# Fitting a minibinder to a DtxR-type helix-turn-helix protein

How do you grip a surface that is part greasy, part polar and edged with charge? The target is an HTH dtxR-type domain-containing protein from Coprobacillaceae, possibly a single domain of it. Its mostly helical site mixes serines with valines, alanines and a methionine, among flexible lysine and arginine side chains. A binder has to cover the nonpolar atoms without stranding the polar ones.

Target sequence: MNHEPIKMHQSSEDYLEAILMITKEKGTCRSVDVANKLGFRKSSVSVAMAKLAAEGFIEKKDSGELFLTEKGLAISTDILERHEFFMNWLMDMGVEESVAYEDACCMEHAMSADSFRKIKEFVKGK

Starting design, a 94-residue minibinder: SSERIEEAFEKFFRAFIDMFKKDDDDDDRENVEELRERFKEALKNGNFEEIRDIIDDIMDVLQEEDNEDDDEDDRALLEMAEELKEVVIEELAQ

Folding the sequences together gives this model.
């Protein structure tokens, strides 16, 4: 197994995935929930949320509640699918759960949609 | 009048950049730079609604009740954001 440093991945996808996961778990999502889940400080989250809102991936209600737009939901759903696939695949091969979780977080950003589709087909016996 | 907004804006985003330099976190630095460029373009185009939205979104997160993590830095950034917002409001009144 290679020991290359994990490539820098785009944190924007991590933020969108977190919003989706928190919303599914709690029914509502605020920026503080995202900061707590990802272990990031408020200054980092403040800039990231403002950027995602400006780019049209999220909307913020006056209440402070975060919503994924159609554009944001499409990206977050795709990333979460990749995460779940890689995590399950690694665990099926015997990788310990906490390690599989962290590795899946890195793998989910690393490839094109076409490559992911082909990996899925291969693993599922196509 | 846009020069005054630009001076306040540059001071504000420089504070974020200086804070993130120590962390060696390219994502935070990239996010700041992208917001900075978006702010500059909005100002050039007279899109003051987007400018206010960016400032408000940042302030809202910095003001949220949370764990007790690093309140002094958050307060300083919040004060700068409030100053920037005031400058924007004053310049739009004319």
């Amino acid at each position: 197994m290679n020991h290359e440093p994990i490539k820098m991945h785009q944190s924007s996808e991590d933020y969108l995935e977190a919003i989706l996961m928190i919303t599914k778990e709690k029914g509502t999502c605020r920026s503080v929930d995202v900061a707590n889940k990802l272990g990031f400080r408020k200054s980092s989250v403040s800039v990231a949320m403002a950027k995602l809102a400006a780019e049209g991936f999220i909307e913020k209600k006056d209440s402070g509640e975060l919503f994924l737009t159609e554009k944001g939901l499409a990206i977050s759903t795709d990333i979460l699918e990749r995460h779940e696939f890689f995590m399950n695949w690694l665990m099926d091969m015997g990788v310990e759960e906490s390690v599989a979780y962290e590795d899946a977080c890195c793998m989910e950003h690393a490839m094109s949609a076409d490559s992911f589709r082909k990996i899925k087909e291969f693993v599922k016996g196509k | 009048s846009s020069e005054r907004i630009e001076e306040a804006f540059e001071k504000f985003f420089r504070a974020f950049i200086d804070m993130f330099k120590k962390d060696d976190d390219d994502d935070d630095r990239e996010n700041v730079e992208e917001l900075r460029e978006r702010f500059k373009e909005a100002l050039k185009n007279g899109n003051f609604e987007e400018i206010r939205d960016i400032i408000d979104d940042i302030m809202d997160v910095l003001q949220e009740e949370d764990n007790e993590d690093d309140d002094e830095d958050d307060r300083a950034l919040l004060e700068m954001a409030e100053e920037l917002k005031e400058v924007v409001i004053e310049e739009l009144a004319q």

All structures and outcomes here are a prediction model's reading of the interface, and none is an experimental measurement. Each trial edits the best design so far, called the parent. Edits are always to the binder, and the target's residues are marked as such.

## Trial 1: N31T/V32A/E33R/V61A

Q: What happens when three neighbors in helix 2 change along with a valine in helix 3?

A: This is a large predicted loss, and the parent stays. In the parent, N31 hydrogen-bonds to target K51, V32 rests on target V47, and V61 sits among target S31, V45, S46 and M49. E33 has no lasting partner. The model cannot place the variant reliably. Trimming both valines plausibly removes needed nonpolar contact, but no edit is isolated.

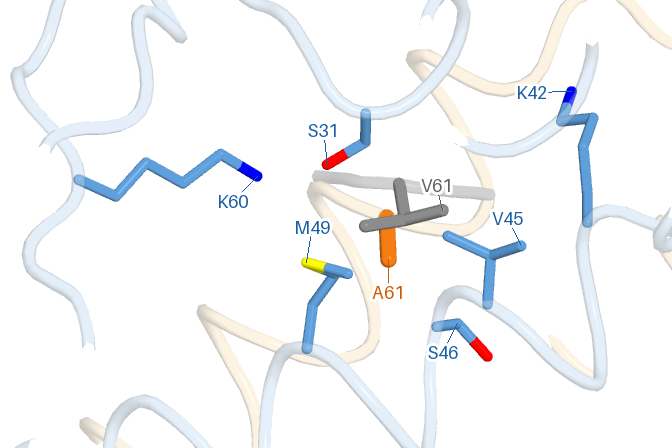
V61A laid onto the parent's pose near target S31, V45, S46 and M49, with the old side chain gray, the new one orange and the target's residues blue. These views use one predicted model apiece and draw its polar contacts as dashes; the text follows the consensus of the predictions, so the two can differ.

## Trial 2: R38L/D57I/D74I/E82K

Q: How does the binder fare with three charged residues made hydrophobic and a fourth reversed in charge?

A: It is a better predicted binder and becomes the parent. In helix 2, L38 keeps the arginine's contact with target A54 but drops its backbone hydrogen bond and its contact with target E55. In helix 3, D57 lay against target A50, whereas I57 meets target M49 and K60. Methionine and the carbon stem of lysine suit an isoleucine, which may contribute to the gain. In helix 4, I74 gives up the contact with target K42, and position 82 stays off the interface.

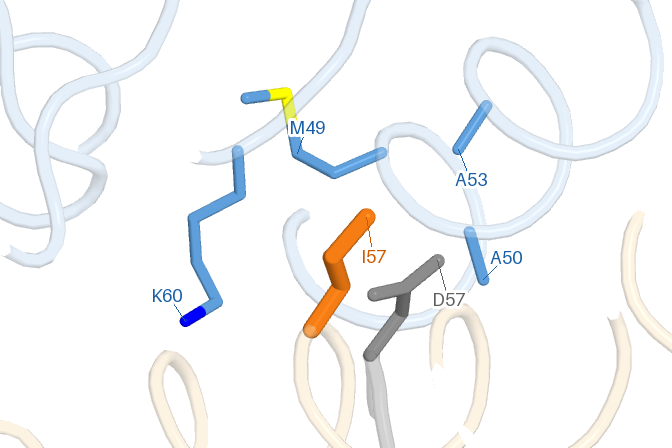
D57I beside target M49, A50, A53 and K60.

## Trial 3: L38W/V61L

Q: What do larger hydrophobic side chains do in helices 2 and 3?

A: The pair is predicted to weaken binding greatly and is dropped. The parent's L38 covers target A54, and V61 now nestles against target K42, V45 and S46. No dependable arrangement emerges for the variant. Both edits keep the nonpolar character, so size or shape is the likely issue, at either position or both.

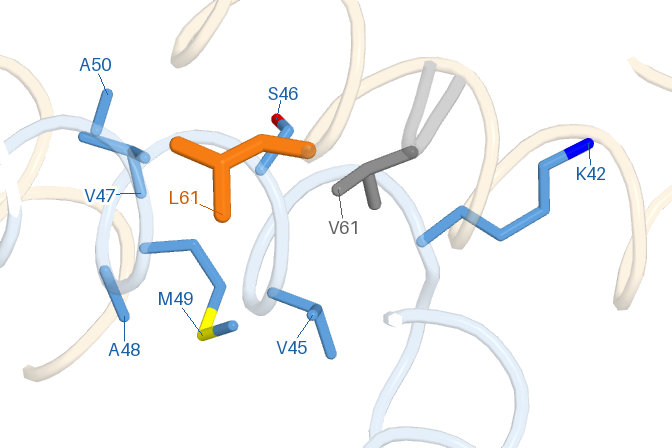
V61L laid onto the parent's pose near target K42, V45 and S46.

## Trial 4: A42M/E64S

Q: What comes of lengthening a helix 2 side chain and shortening one in the loop after helix 3?

A: The design is more likely to bind, by the model, and both edits are carried forward. A42 had no regular contact, but M42 reaches target A54 alongside L38. E64 touched target V32 and made a backbone hydrogen bond to target K42, while S64 only grazes them. Extra nonpolar cover for the alanine is a reasonable explanation, though the two edits are not tested apart.

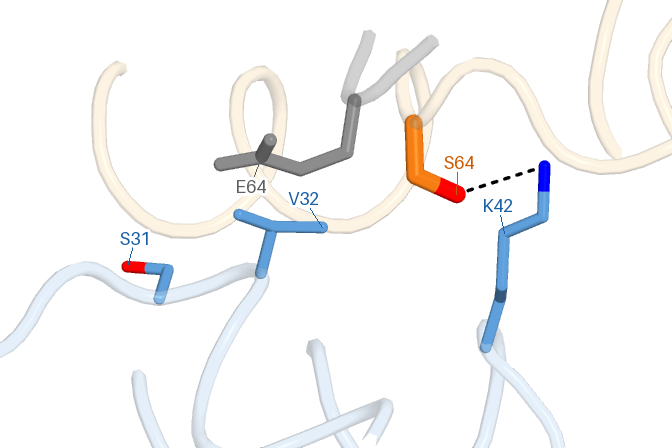
E64S near target S31, V32 and K42.

## Trial 5: D27E/L43I

Q: What is the effect of two conservative swaps in helix 2?

A: Predicted binding is about the same, so the parent stays. D27 has no stable partner, while the longer E27 touches target H9 and hydrogen-bonds to target S11. Position 43 is off the interface with either side chain. The new hydrogen bond may be too exposed to water to be worth much.

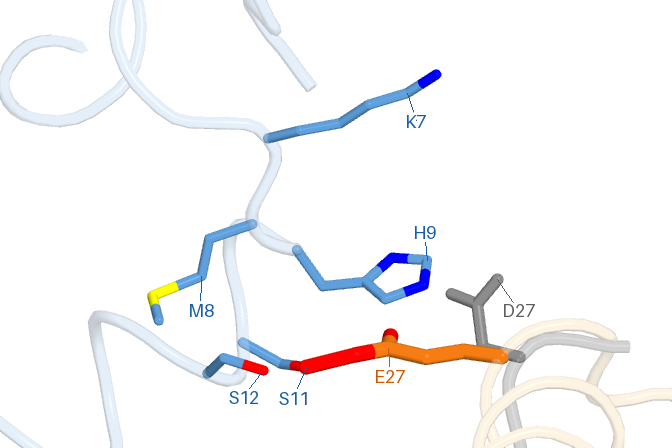
D27E near target H9 and S11.

## Trial 6: M19V/E65D

Q: How do shorter side chains in helix 1 and the loop after helix 3 compare?

A: The prediction hardly moves, and neither edit is kept. M19 lies against target S43, whereas V19 only brushes that serine and target R41. D65 skims target V32, where E65 had no partner. The methionine's contact appears dispensable.

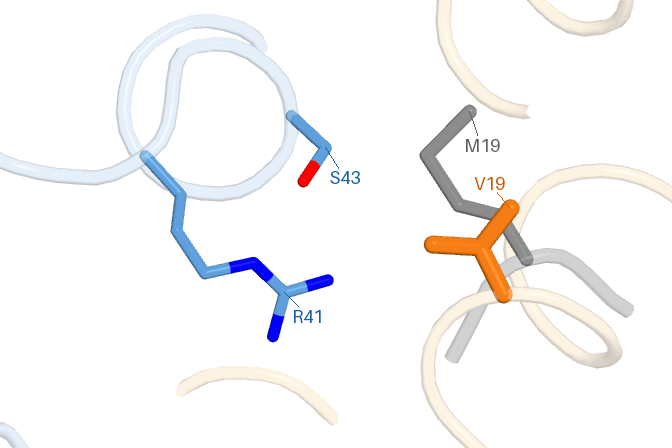
M19V beside target R41 and S43.

## Trial 7: L38I/D56N/D60E/L62Y

Q: What follows from three mild swaps and a tyrosine at the end of helix 3?

A: There is no clear predicted gain or loss, and the parent stands. I38 still covers target A54, N56 still touches target K60, and E60 preserves the salt bridge to that lysine. Y62 keeps the leucine's contacts with target K42 and S46 and adds a hydrogen bond to the serine. Each replacement largely does its predecessor's job, which may explain the tie.

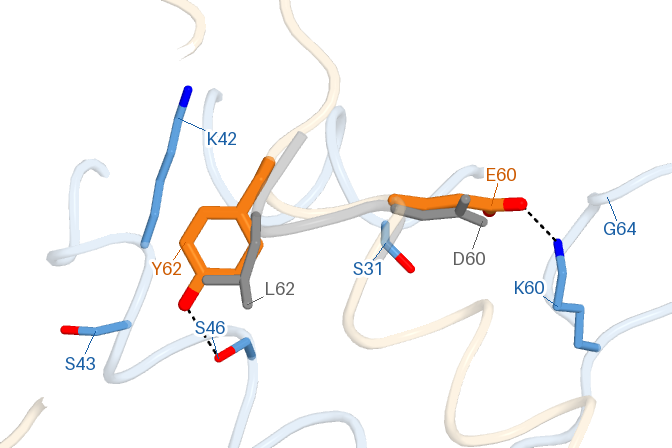
L62Y and D60E with target K42, S46 and K60.

## Trial 8: L35K/L38M/D56Y/I57V

Q: What if helices 2 and 3 each take two edits on the face toward the target?

A: The result is a far poorer predicted binder, and it is set aside. L35 covered target A50, but K35 turns to target K51 and E55, forming a salt bridge with the glutamate. M38 loses target A54, and Y56 loses target K60. Position 57 moves from target M49 and K60 to target A53 and A54. The whole binder shifts, with N31 and V32 leaving target V47. The new salt bridge seems a poor trade for the original nonpolar fit.

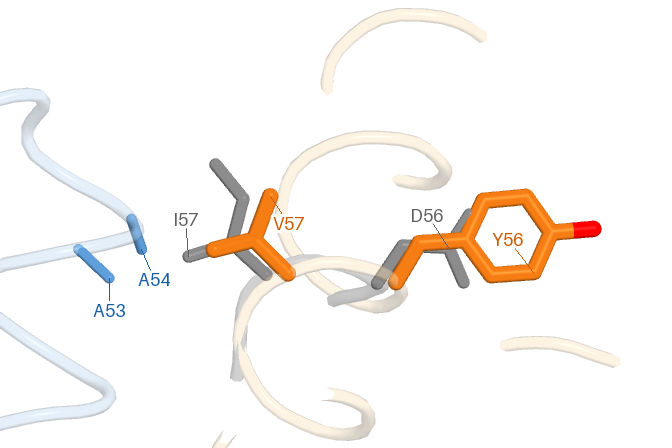
I57V and D56Y near target A53 and A54, with the parent laid onto the variant's pose.

## Trial 9: D27E/D56E

Q: What changes when aspartates in helices 2 and 3 each gain a carbon?

A: By the model, binding is about as likely as before, and the parent is retained. E27 just reaches target K7 and S11. E56 adds a salt bridge to target K60, which D56 only touched. That lysine already pairs with binder D60, so a second acid may have little to offer.

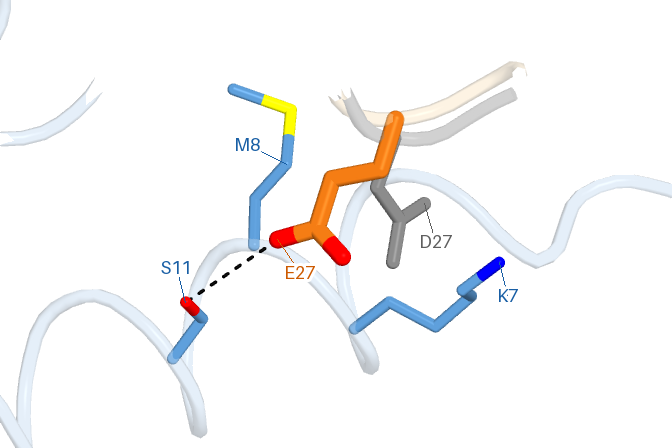
D27E near target K7, M8 and S11.

## Trial 10: D27E/K85R

Q: How does glutamate at 27 fare alongside an arginine in helix 4?

A: This pair is level with the parent in predicted binding and is not kept. E27 again touches target H9 and hydrogen-bonds to target S11, while neither K85 nor R85 engages the target. With three different companion edits, D27E has made no clear difference.

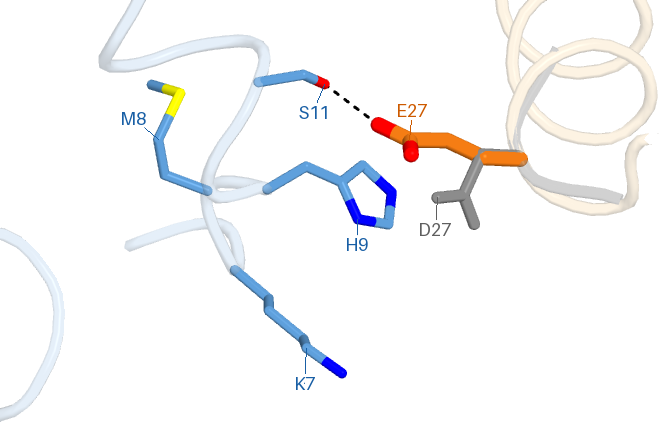
D27E with target K7, H9 and S11.

## Trial 11: F16H/I58S

Q: What happens when hydrophobic contacts in helices 1 and 3 turn polar?

A: The model sees little difference, so the parent continues. H16 lies against target V47 as the phenylalanine did. I58 touched target A50, whereas S58 hydrogen-bonds to target S46 through both backbone and side chain. Those bonds may offset the lost nonpolar contact.

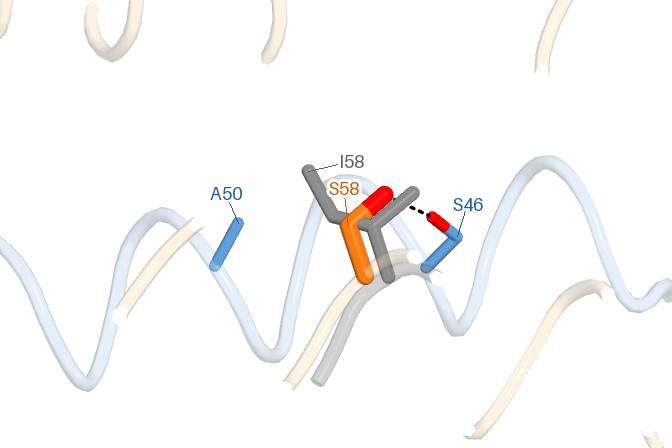
I58S beside target S46 and A50.

## Trial 12: F16Q/L35N/S64G/E68Q

Q: How does the interface respond to three amide side chains and a loop glycine?

A: Predicted binding is essentially unchanged, and the edits are left behind. Q16 retains only a glancing contact with target V47. Position 35 leaves target A50, with the asparagine hydrogen-bonding to the backbone of target V47 and touching target K51. In the loop, G64 makes a backbone hydrogen bond to target K42, and Q68 makes one to the backbone of target G39. Binder N31 loses its hold on target V47 and K51, so gains and losses may cancel.

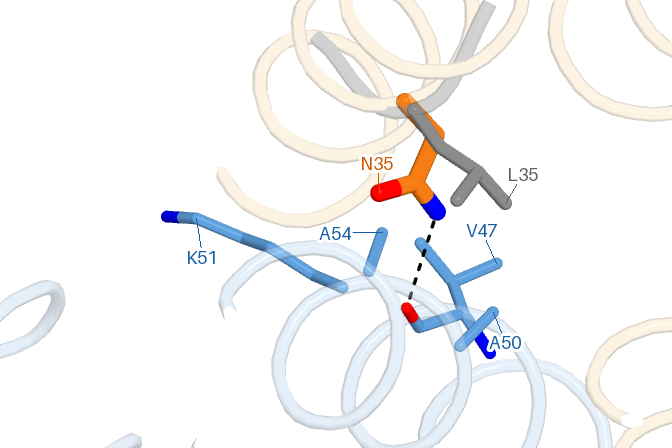
L35N among target V47, A50, K51 and A54.

## Trial 13: M19Y/N31I/I57Y/V61E

Q: What do two tyrosines, an isoleucine and a glutamate do across the first three helices?

A: They bring a large predicted loss, and the parent stays. Y19 only skims target S43, and I31 lacks the asparagine's hydrogen bond to target K51. Y57 spreads over target M49, A50, A53 and K60. E61 gives up the valine's contact with target V45 but hydrogen-bonds to target S31 and S46 and forms salt bridges with target K42 and K60.

These contacts look attractive and do not readily explain the result. Stripping water from a carboxylate may be costly here, and binder L38, I54 and L62 lose their respective contacts with target A54, A50 and S46.

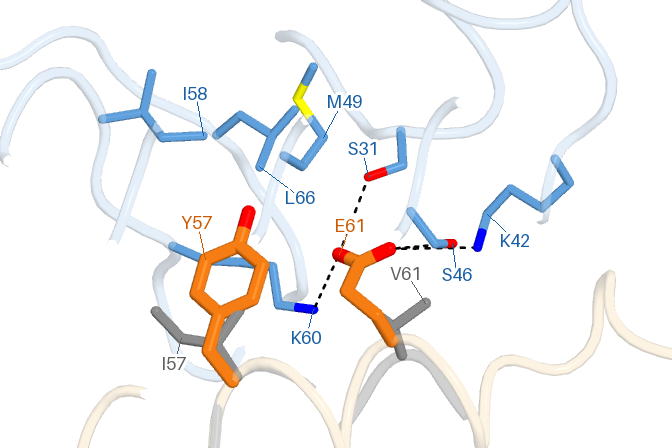
I57Y and V61E near target S31, K42, S46, M49 and K60, with the parent laid onto the variant's pose.

## Trial 14: F20R/E34W/I58S/V61Y

Q: What results from moving aromatic bulk out of helix 1 and into helices 2 and 3, with serine at 58?

A: The variant is far less likely to bind, by the model, and is discarded. Its placement is too uncertain to read contacts from. In the parent, F20 covers target S43, S44 and V47, E34 pairs with target K51, and V61 fits against target V45. I58S was tolerated in trial 11, so suspicion falls on the other edits, including an arginine at a nonpolar contact and a bulky ring in place of the compact valine.

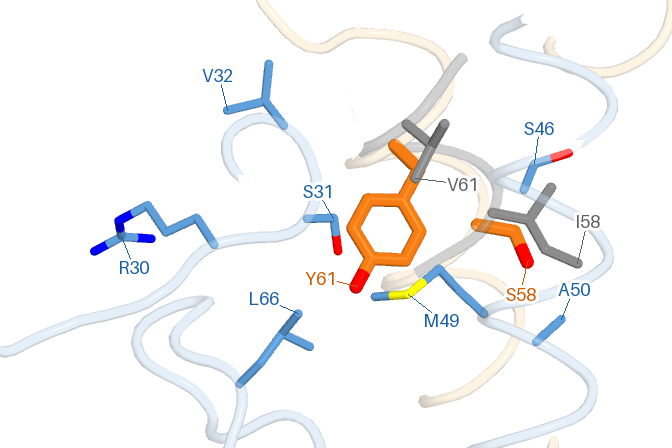
V61Y and I58S laid onto the parent's pose near target S31, S46, M49 and A50.

## Trial 15: D60Y/S64Q

Q: How do longer, uncharged side chains behave around the end of helix 3?

A: The prediction is a near tie, and the parent remains. Y60 exchanges the salt bridge to target K60 for contact with that lysine and target G64. Where S64 made only slight contact, Q64 hydrogen-bonds to target S31 and the backbone of target V32, and its own backbone bonds to target K42. The salt bridge appears replaceable in this setting.

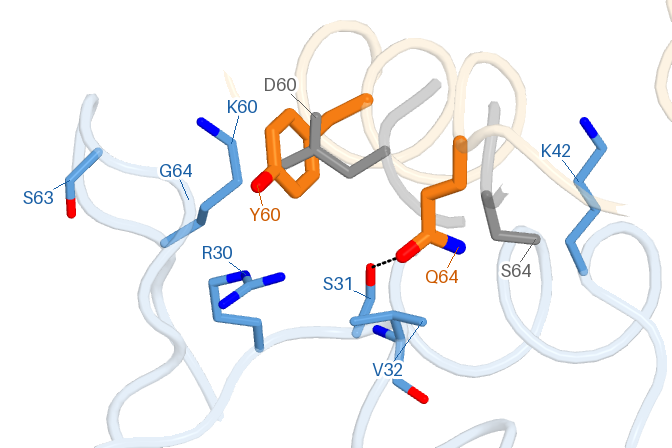
S64Q and D60Y with target S31, V32, K42, K60 and G64.

## Trial 16: F16I/D23F/L38D/L62I

Q: What happens when position 23 loses a charge, 38 gains one, and two hydrophobic residues become isoleucine?

A: The design is a poorer predicted binder and is not carried forward. I16 loses target V47, F23 touches target R41 without the former salt bridge, and I62 only grazes target K42 and S46. D38 still meets target A54 but brings a negative charge close to target E55, and binder M42 loses that alanine. Repulsion and thinner nonpolar contact could both contribute.

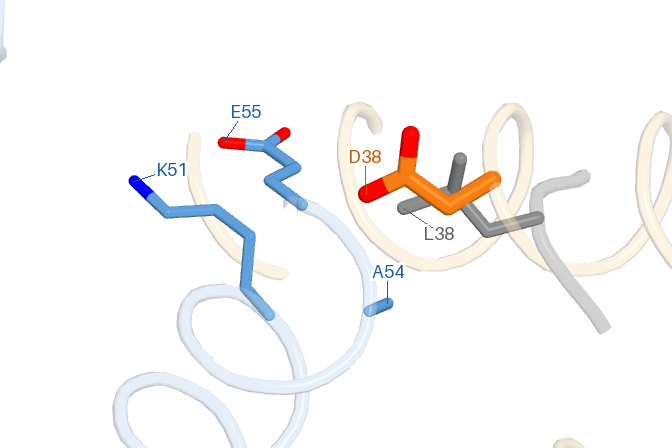
L38D beside target K51, A54 and E55.

## Trial 17: D27G/E34L

Q: What does removing two acids from helix 2 do?

A: It leaves predicted binding much as it was, so the parent holds. Position 27 has no lasting contact as either residue. L34 still touches target K51, but both the salt bridge to it and the like-charge approach to target E55 disappear. These effects may balance.

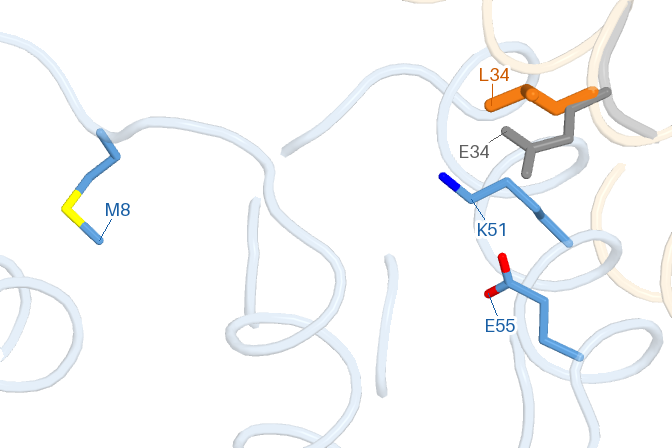
E34L near target K51 and E55.

## Trial 18: D25Q/D28S

Q: What happens when two of the acids facing target R41 become neutral?

A: No real change is predicted, and the parent is kept. In the loop after helix 1, Q25 loses its salt bridge to the arginine. In helix 2, S28 does too, but preserves the hydrogen bond to target S44. Binder D23 is still available to pair with the arginine, so the extra acids may be redundant.

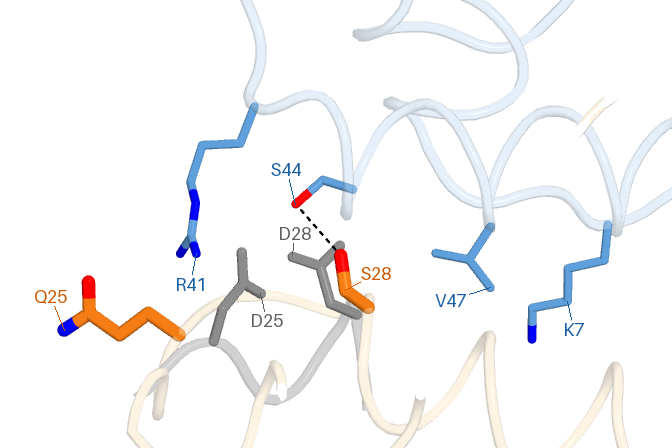
D28S and D25Q near target R41 and S44.

## The resulting design

The best design is the one from trial 4, carrying R38L/A42M/D57I/E64S/D74I/E82K. It is a far better predicted binder than the start, with a confidently modelled interface.

Final sequence: SSERIEEAFEKFFRAFIDMFKKDDDDDDRENVEELRELFKEMLKNGNFEEIRDIIDIIMDVLQSEDNEDDDEDIRALLEMAKELKEVVIEELAQ

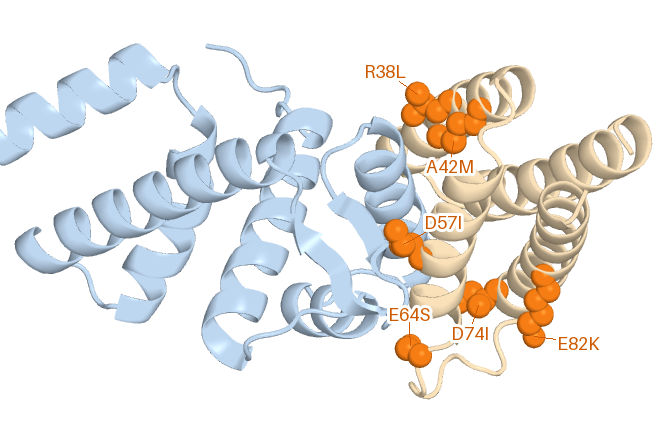
The final complex, with the target pale blue, the binder pale orange and the side chains that differ from the start as orange spheres.

## What this target wants

The predictions favor a well-fitted nonpolar layer over the target helix running from K42 to E55. Binder F20 and V32 cover target V47, while L35 and I58 meet target A50. L38, M42 and I54 surround target A54, and I57 lies against target M49 and K60. Medium-sized aliphatic side chains suit 38, 42 and 57. At 61, the predictions favor valine against target K42, V45 and S46: every variant with a smaller, larger or charged residue there is a large predicted loss, though each carries other edits too.

Polar replacements are tolerated at 16, 35 and 58, with new hydrogen bonds at the last two. Around the rim, acids complement target R41, K42, K51 and K60, but the salt bridges from 25, 28, 34 and 60 each look replaceable, and added contacts at 27, 56 and 64 bring no clear predicted gain.

The modelled results argue against changing V61, placing an acid at 38 beside target E55, or trading the central nonpolar fit for new salt bridges.